Designing an antibody Fv against an Hpt domain-containing protein from Isoptericola

Target sequence: MTGLDPLAAVARAWQDLIDGLEGDAPAVDRFATIWLELLPRRLTSCRRALARGDGELARVRLLSLHSSAVMLGLEDLARSTARCQAALDEDDPGLETARALARDVMVDAQEAAALVSAALGQGRWSKR

Starting heavy and light chains, each numbered sequentially: VH: QVQLVESGAEVKKPGSSVKVSCKASGGTVSSDSTSWVRQAPGRGLEWMGRFFPKIGVANYAQNFPGRVTITADKSTSTVYMELRSLTSDDTAVYYCARSERYYAFDVWGQGTMVTVSS VL: AIRMTQSPSTLSASVGDRVTITCRASQTIHFFLAWYQQKPGKAPKLLIYDMGNRASGVPSRFSGSGSGTEFTLTISSLQPDDFATYYCQQQYLFLHPTFGQGTRLEIK

In silico complex, binder last:
């Protein structure tokens, strides 16, 4: 399961979403499109919270990224956000550890954006 | 620290293709993606595209429609950029770049001069 | 695509001068702004990331500031080694990062 075919993982997750929406593939396409458009703002908010030492806000922002990553089948981003959340649950130096792990979140988010863009570009859902 | 070493200079005829390599070595790499950036003589920097070897996906700048392919060989830690249908406007230095430590391109190859002339 | 516009295109200054280079983005990029230095025949070198943070090894005379759409790079006391071309770059839209057109800093 360890990233053997990330586009296949995305395709499976989006099919599960479609099935849960009674076959509404255009709705999943819209969700993914909006997710991609909002990603830079969500990353900005998360990084700002971590920089200020606002662990509570950082946790909320990481949870939002994590949950949407799981829904879209973005496995690496789901793992890096979870690791960053777990670091925030620790006492000192939990916040500094979370700040260090945020680098991985940013890397995985760029990768995730490329996956979502590729999946949308294949035309699976967007023109039907 | 991570170093990027590019292949040597190339002289090409119009209509041909060029493939430049970029090998990463040293240190533990924290980022998988490699970008290609070119610079025509006396001109600025122009981002061409990026390849994510971990997921096997590339994304490209729109001003190279269908002419650029970026690929990788994970076994040799090498990324390739192929530019097809060359014209004299493609004469430039081609750099590979990565974000290893910061949210910016902090590691660069030395550049590969590609000259396209008849 | 986000257009990045630098000014001035060329700047002449003397050793010891304080110089400022401006970069404007066509839409907000928040703090996702980097500055690079490039000397003739060499690859670009990262100076500033996230608008105001110096990369490792960058002298403290280099500083960055700005907000949203307008950003500056300041060299507080110009040294001979600072003769170079400077580029700003946004990665807010990280699937299509873009550079400014460059500012060439010449030593009088």
């Amino acid at each position: 399961m360890t990233g053997l075919d990330p586009l296949a993982a995305v395709a499976r997750a989006w099919q599960d979403l479609i099935d849960g929406l009674e076959g509404d593939a255009p709705a999943v396409d819209r969700f993914a499109t909006i997710w991609l458009e909002l990603l830079p703002r969500r990353l900005t908010s998360c990084r700002r919270a971590l920089a200020r030492g606002d662990g509570e806000l950082a946790r909320v922002r990481l949870l939002s990224l994590h949950s949407s990553a799981v829904m879209l089948g973005l496995e690496d981003l789901a793992r890096s956000t979870a690791r960053c959340q777990a670091a925030l649950d620790e006492d000192d130096p939990g916040l500094e550890t979370a700040r260090a792990l945020a680098r991985d979140v940013m890397v995985d988010a760029q990768e995730a954006a490329a996956l979502v863009s590729a999946a949308l570009g294949q035309g699976r859902w967007s023109k039907r | 620290q991570v170093q990027l070493v590019e292949s040597g200079a190339e002289v090409k005829k119009p209509g041909s293709s060029v493939k430049v390599s970029c090998k990463a070595s040293g240190g533990t790499v924290s980022s998988d993606s490699t970008s290609w950036v070119r610079q025509a003589p006396g001109r600025g920097l122009e981002w061409m595209g990026r390849f994510f070897p971990k997921i096997g996906v590339a994304n490209y700048a729109q001003n190279f429609p269908g002419r650029v392919t970026i690929t990788a060989d994970k076994s040799t830690s090498t990324v390739y950029m192929e530019l097809r249908s060359l014209t004299s406007d493609d004469t430039a230095v081609y750099y590979c770049a990565r974000s290893e430590r910061y949210y910016a391109f902090d590691v660069w190859g030395q550049g590969t001069m590609v000259t396209v002339s008849s | 695509a986000i257009r990045m516009t630098q000014s001035p295109s060329t700047l002449s200054a003397s050793v010891g001068d304080r110089v400022t280079i401006t970069c404007r983005a066509s839409q907000t990029i928040h703090f996702f702004l980097a500055w690079y230095q490039q000397k003739p025949g060499k690859a670009p070198k990262l100076l500033i990331y996230d608008m105001g943070n110096r990369a490792s090894g960058v002298p403290s005379r280099f500083s960055g500031s700005g907000s949203g759409t307008e950003f500056t790079l300041t060299i507080s006391s110009l040294q001979p080694d600072d003769f170079a071309t400077y580029y700003c770059q946004q990665q807010y839209l990280f699937l299509h990062p873009t550079f400014g057109q460059g500012t060439r800093l010449e030593i009088k």

All structures and effects described here come from computation, not from experiment.

1. Q: What happens on changing heavy serine 30 to tyrosine, heavy isoleucine 55 to valine and light phenylalanine 31 to isoleucine? A: The modelled interaction gets much weaker, so the starting design remains the incumbent. Heavy Val55 keeps target Pro6 and Leu115 but loses Glu111. Light Ile31 only grazes target Arg47, where the ring lay against both Thr44 and Arg47. Heavy position 30 makes no lasting contact either way. Lost packing is the likely cost.

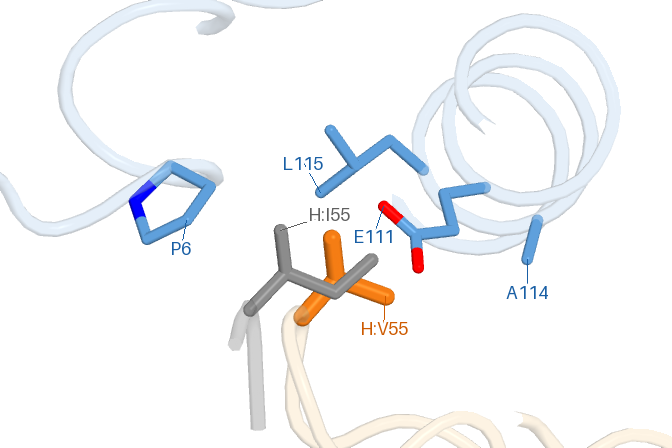
Heavy isoleucine 55 to valine near target Pro6, Glu111 and Leu115, with the old side chain gray, the new orange and target residues blue. Throughout, dashed lines are the polar contacts of just the one model drawn; the text goes by what most predictions agree on, which may be fewer bonds.

2. Q: How about heavy valine 57 to leucine, heavy alanine 58 to threonine and heavy tyrosine 103 to leucine? A: This design comes out ahead in the prediction and becomes the incumbent, with all three replacements. The pose shifts, and in CDR-H2, heavy position 57 leaves target Ala114 and Ala118 for Trp125 and Lys127. Heavy Gly56, Thr58 and Asn59 gain hydrogen bonds to the backbones of target Arg128, Ser126 and Arg124. In CDR-H3, heavy Leu103 keeps target Met106 and trades Arg47 and Arg103 for Gln110. Pairing with the target's terminal strand plausibly helps, though no single replacement can be credited.

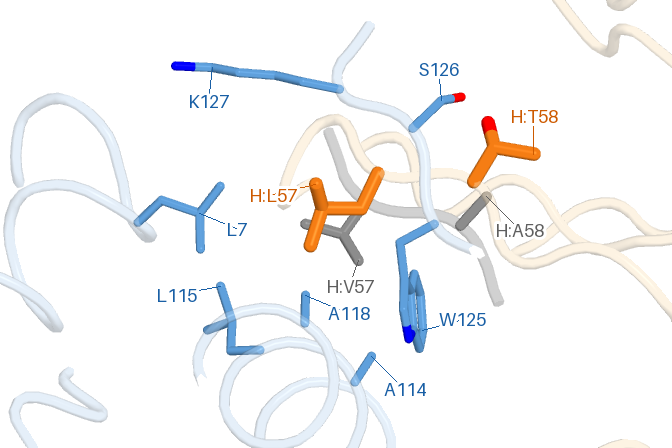
Heavy valine 57 to leucine and alanine 58 to threonine, near target Trp125, Ser126 and Lys127.

3. Q: What follows from heavy serine 31 to asparagine, light histidine 30 to tyrosine and light aspartate 50 to proline? A: The predicted effect is strongly negative. Heavy position 31 still just brushes target Glu111, and light Tyr30 adds target Thr44 to Pro40 and Arg41. Light Pro50, in CDR-L2, forfeits the salt bridge to target Arg103, making it the main suspect.

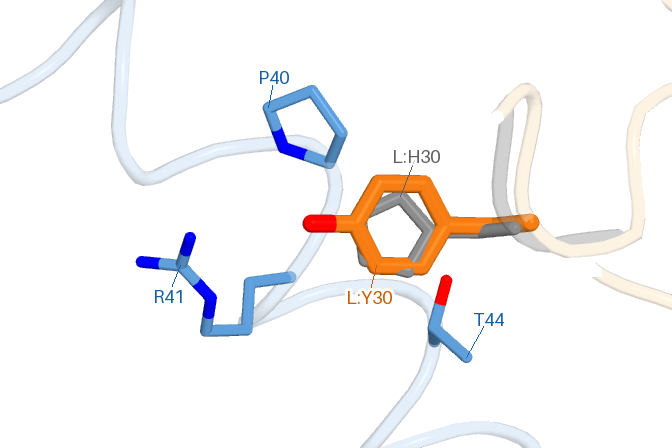
Light histidine 30 to tyrosine, near target Pro40, Arg41 and Thr44.

4. Q: What does heavy leucine 57 to aspartate do? A: It is predicted to weaken binding greatly. Leucine rests against target Trp125 and Lys127, whereas aspartate scarcely reaches Ala118. The pose moves, and heavy Gly56 loses its backbone bond to target Arg128. A short, charged side chain probably cannot replace hydrophobic packing against tryptophan.

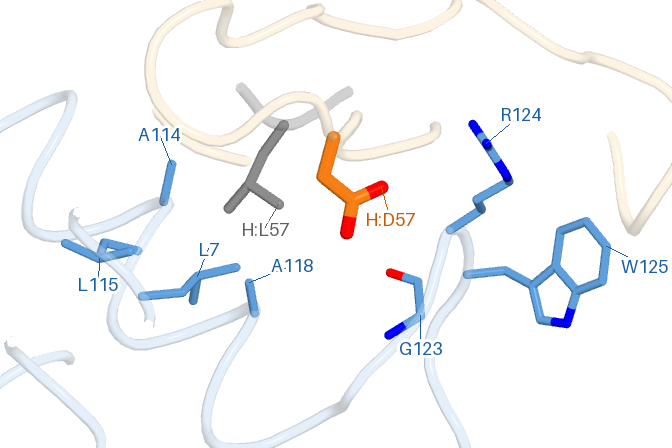
Heavy leucine 57 to aspartate, near target Leu7, Ala118 and Trp125.

5. Q: And heavy threonine 58 to tyrosine, heavy asparagine 59 to tryptophan and light phenylalanine 32 to leucine? A: The prediction is about level, and the incumbent stays. Heavy Tyr58 keeps the backbone bond to target Ser126 and adds packing on Arg128. Heavy Trp59 spreads over target Ala114, Ser117, Gly123 and Trp125 but drops the bond to Arg124. Light Leu32 loses target Pro40 and Met106. Gains and losses may cancel.

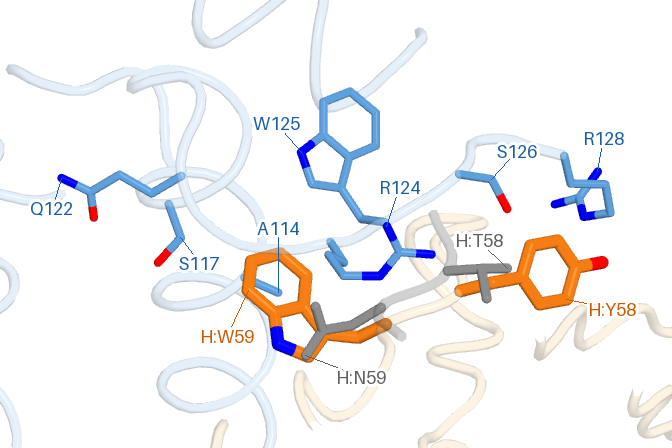
Heavy asparagine 59 to tryptophan and threonine 58 to tyrosine, near target Arg124, Trp125 and Ser126.

6. Q: How does heavy leucine 103 to valine compare? A: The modelled interaction gets weaker. Valine keeps target Met106 but touches Val107 instead of Gln110, and heavy Asn59 and Tyr60 lose contact with target Arg124. The shorter side chain may seat the antibody less well.

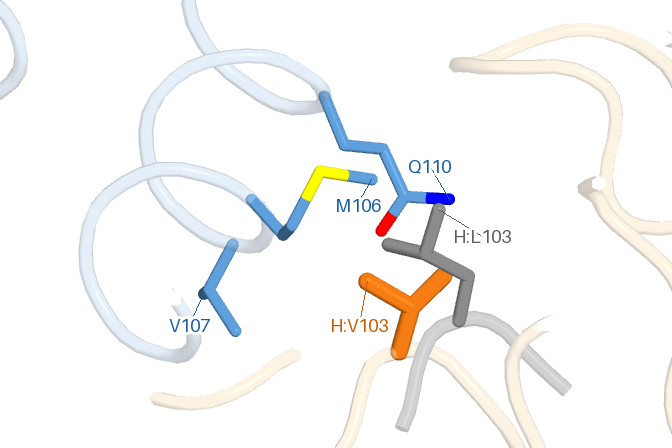
Heavy leucine 103 to valine, near target Met106, Val107 and Gln110.

7. Q: What about heavy arginine 50 to phenylalanine, heavy isoleucine 55 to lysine and light phenylalanine 94 to methionine? A: The design falls far behind in the prediction. Previously, heavy Arg50 grazed target Gln110, heavy Ile55 met Pro6 and Leu115, and light Phe94 met Leu36. Lysine might suit the nonpolar Pro6 and Leu115 patch poorly, but the new complex cannot be modelled reliably, so the cause is uncertain.

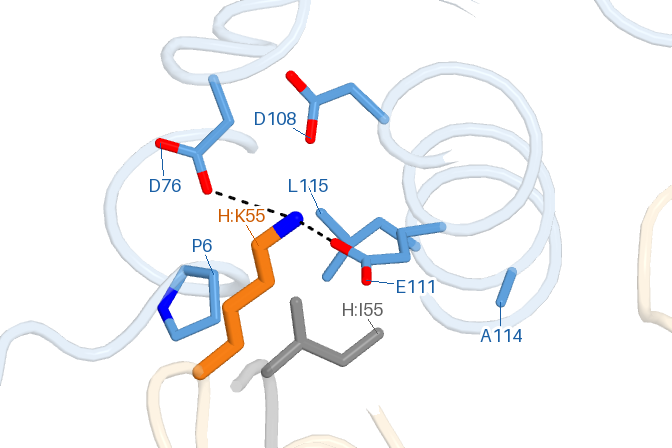
Heavy isoleucine 55 to lysine, near target Pro6, Glu111 and Leu115.

8. Q: What comes of light aspartate 50 to tyrosine? A: Predicted binding weakens sharply. The ring settles against target Met106, but the salt bridge to Arg103 disappears, as does heavy Arg101's packing on that residue. With target Arg47 also nearby, negative charge seems more valuable here than bulk.

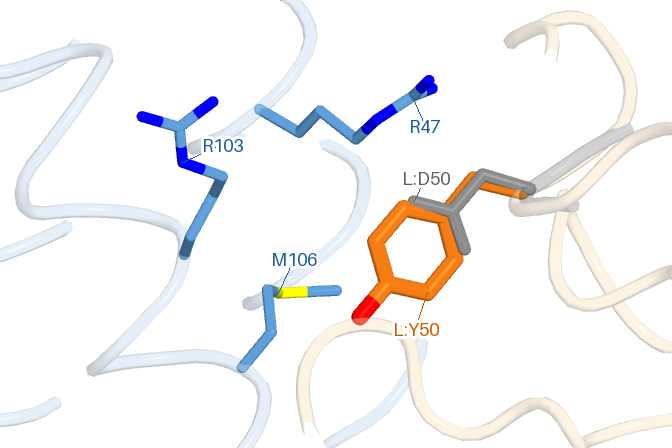
Light aspartate 50 to tyrosine, near target Arg47, Arg103 and Met106.

9. Q: What if light phenylalanine 94 goes to arginine? A: The modelled interaction is essentially unchanged, and the incumbent is retained. Both side chains lie against target Leu36 from CDR-L3, suggesting that arginine's hydrocarbon stem can stand in for the ring.

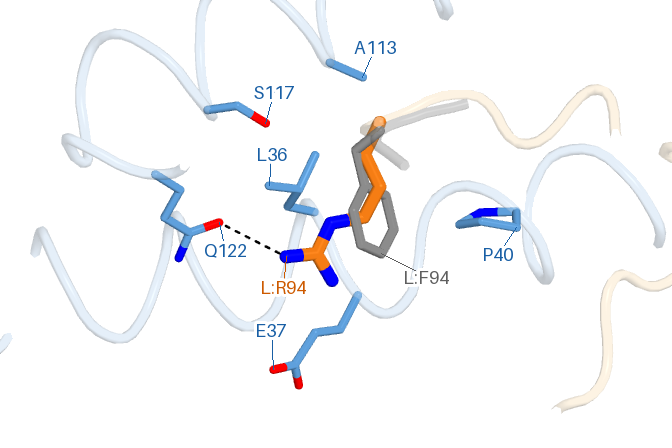
Light phenylalanine 94 to arginine, near target Leu36, Glu37 and Pro40.

10. Q: How do heavy serine 33 to alanine, light tyrosine 49 to tryptophan and light aspartate 50 to leucine fare? A: Their predicted effect is very negative. Heavy position 33 and light framework position 49 lose faint contacts with target Gln110 and Arg103, respectively. Light Leu50 exchanges the salt bridge to target Arg103 for packing on Met106. This echoes design 8, although the other replacements may contribute.

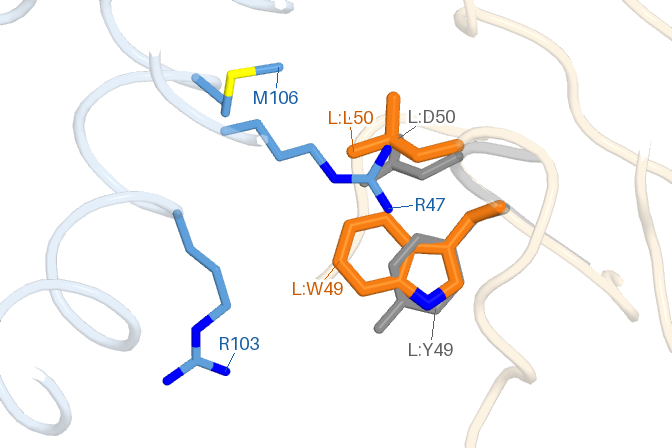
Light aspartate 50 to leucine and tyrosine 49 to tryptophan, near target Arg47, Arg103 and Met106.

11. Q: What is the effect of heavy arginine 101 to asparagine? A: It is predicted to weaken binding. In CDR-H3, the arginine lies along target Arg103 and forms a salt bridge with Asp104, while asparagine offers only a hydrogen bond to Arg103 involving backbone. Light Asp50 also loses its salt bridge, so the long side chain may help organize this charged cluster.

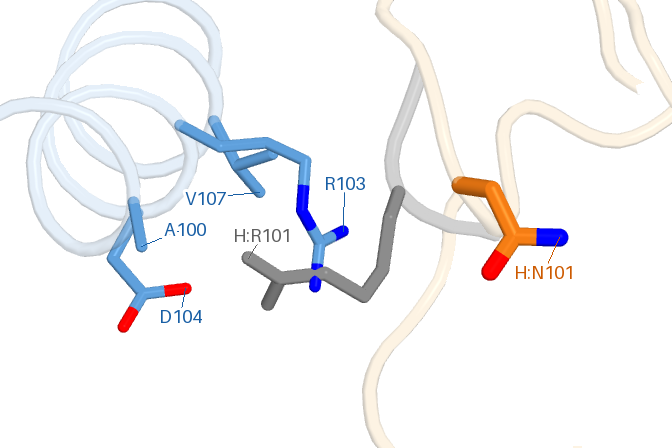
Heavy arginine 101 to asparagine, near target Arg103 and Asp104.

12. Q: What about heavy phenylalanine 52 to methionine, heavy leucine 103 to tyrosine and light histidine 30 to tyrosine? A: The modelled interaction gets weaker. Heavy Met52 keeps target Ala114 and Trp125, swapping Gln110 for Glu111, and light Tyr30 again adds target Thr44. Heavy Tyr103 loses target Met106, and light Asp50's salt bridge breaks; either loss could matter.

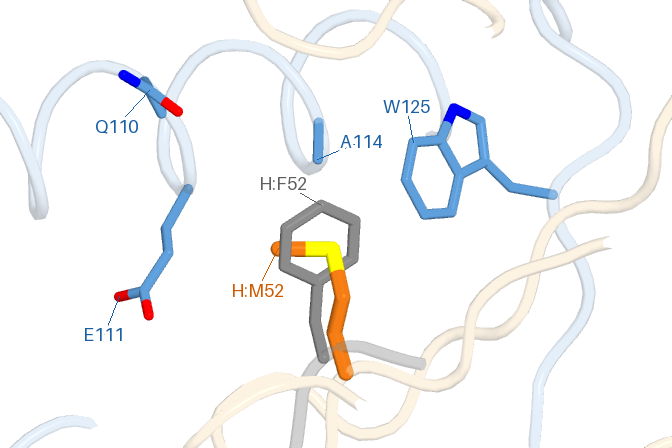
Heavy phenylalanine 52 to methionine, near target Gln110, Glu111, Ala114 and Trp125.

13. Q: How does heavy threonine 58 to serine turn out? A: It comes out behind in the prediction. The backbone bond to target Ser126 survives, so direct contacts do not explain this. Elsewhere, heavy Asn59 loses target Arg124, and heavy Arg101 loses target Arg103 and Asp104. Threonine, like tyrosine, favors strand geometry more than serine does, which might steady the loop.

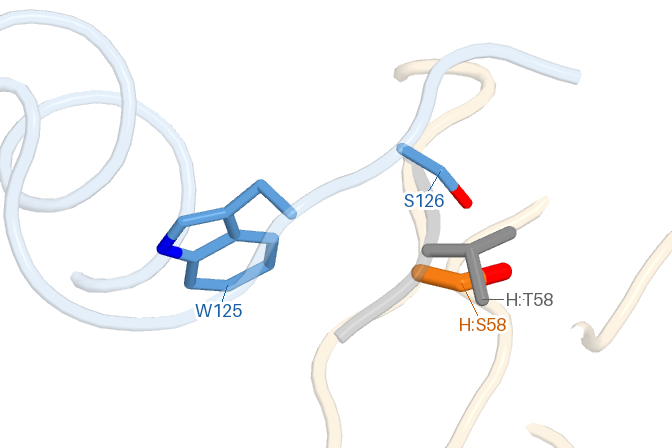
Heavy threonine 58 to serine, near target Trp125 and Ser126.

14. Q: What results from heavy arginine 101 to tyrosine, light asparagine 53 to leucine and light leucine 93 to alanine? A: The predicted effect is negative. Heavy Tyr101 packs against target Arg47, Arg103 and Met106 but gives up the salt bridge to Asp104. Light position 53 loses a marginal contact with target Arg47, and light Ala93 cannot reach target Leu39, Leu43 or Gln110 as leucine does. The losses apparently outweigh the ring's new packing.

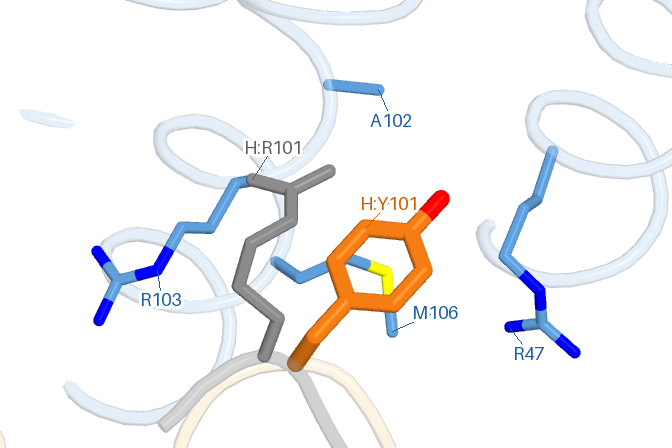
Heavy arginine 101 to tyrosine near target Arg47, Arg103 and Met106, with the old binder overlaid on the new pose.

15. Q: And light phenylalanine 32 to leucine, light tyrosine 92 to arginine and light phenylalanine 94 to isoleucine? A: Together they are predicted to weaken binding. Light Leu32 keeps target Pro40 but loses Met106. Light Arg92 trades packing on target Pro40 for a salt bridge with Glu37, and light Ile94 moves from target Leu36 to Leu39 and Pro40. The new charge pair may not repay the lost aromatic packing.

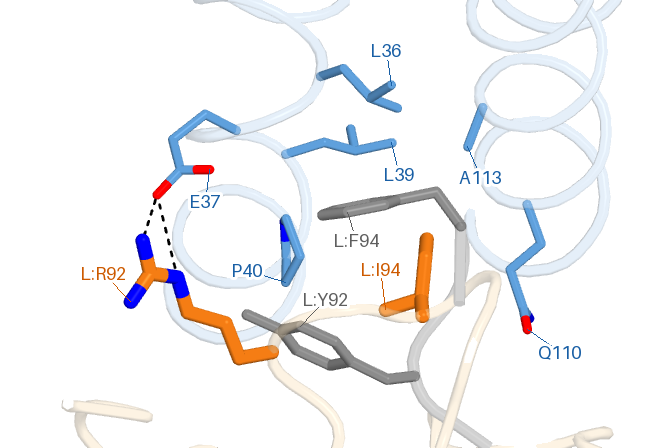
Light phenylalanine 94 to isoleucine and tyrosine 92 to arginine, near target Leu36, Glu37, Leu39 and Pro40.

16. Q: What does heavy isoleucine 55 to leucine do? A: The modelled interaction gets stronger, and this design becomes the incumbent. Leucine keeps target Pro6 and Leu115 and adds Glu111, while light Phe94 gains target Leu39 and heavy Phe52 loses Gln110. Branching farther from the backbone probably lets the same hydrophobic bulk fit better.

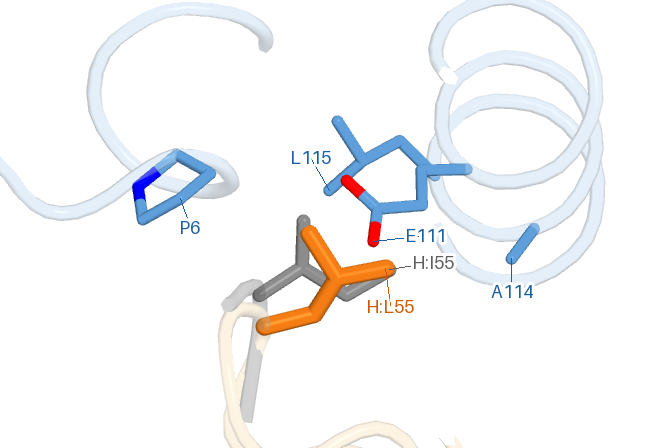
Heavy isoleucine 55 to leucine, near target Pro6, Glu111 and Leu115.

The best design overall carries heavy Leu55, Leu57, Thr58 and Leu103. It comes out far ahead of the start in the prediction, with a confidently modelled interface.

Final sequences: VH: QVQLVESGAEVKKPGSSVKVSCKASGGTVSSDSTSWVRQAPGRGLEWMGRFFPKLGLTNYAQNFPGRVTITADKSTSTVYMELRSLTSDDTAVYYCARSERYLAFDVWGQGTMVTVSS VL: AIRMTQSPSTLSASVGDRVTITCRASQTIHFFLAWYQQKPGKAPKLLIYDMGNRASGVPSRFSGSGSGTEFTLTISSLQPDDFATYYCQQQYLFLHPTFGQGTRLEIK

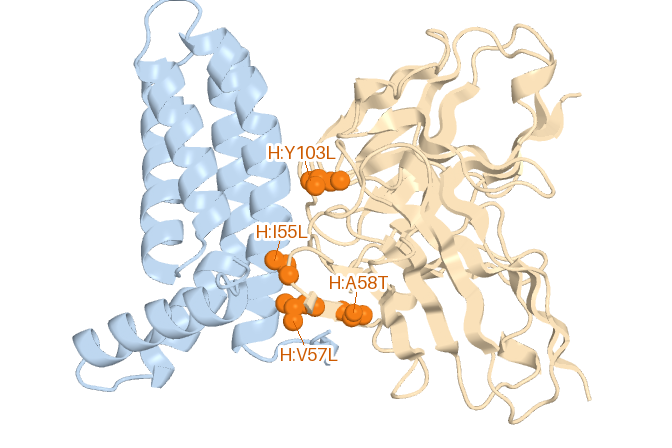
The whole final complex, with the target pale blue, the binder pale orange and side chains that differ from the start as orange spheres.

What does this target want? The predictions favor a CDR-H2 whose residues 56 to 60 hydrogen-bond with the target's backbone between Arg124 and Arg128, with threonine rather than serine at heavy 58. They favor leucine at heavy 55 against target Pro6, Glu111 and Leu115, at heavy 57 against Leu7, Trp125 and Lys127, and at heavy 103 against Met106 and Gln110.

Charge appears to matter too. Light Asp50 pairs with a target arginine, Arg47 in the final model, and heavy Lys54 with target Asp76 and Glu111. Arginine remains preferred at heavy 101, despite its closeness to the like-charged target Arg103. Aromatic rings at light 31, 32 and 92 cover target Pro40, Thr44, Arg47 and Met106, while light 94 tolerates phenylalanine or arginine.

The predictions disfavor removing the acid at light 50, putting aspartate at heavy 57, or shortening the side chains at heavy 101 and 103.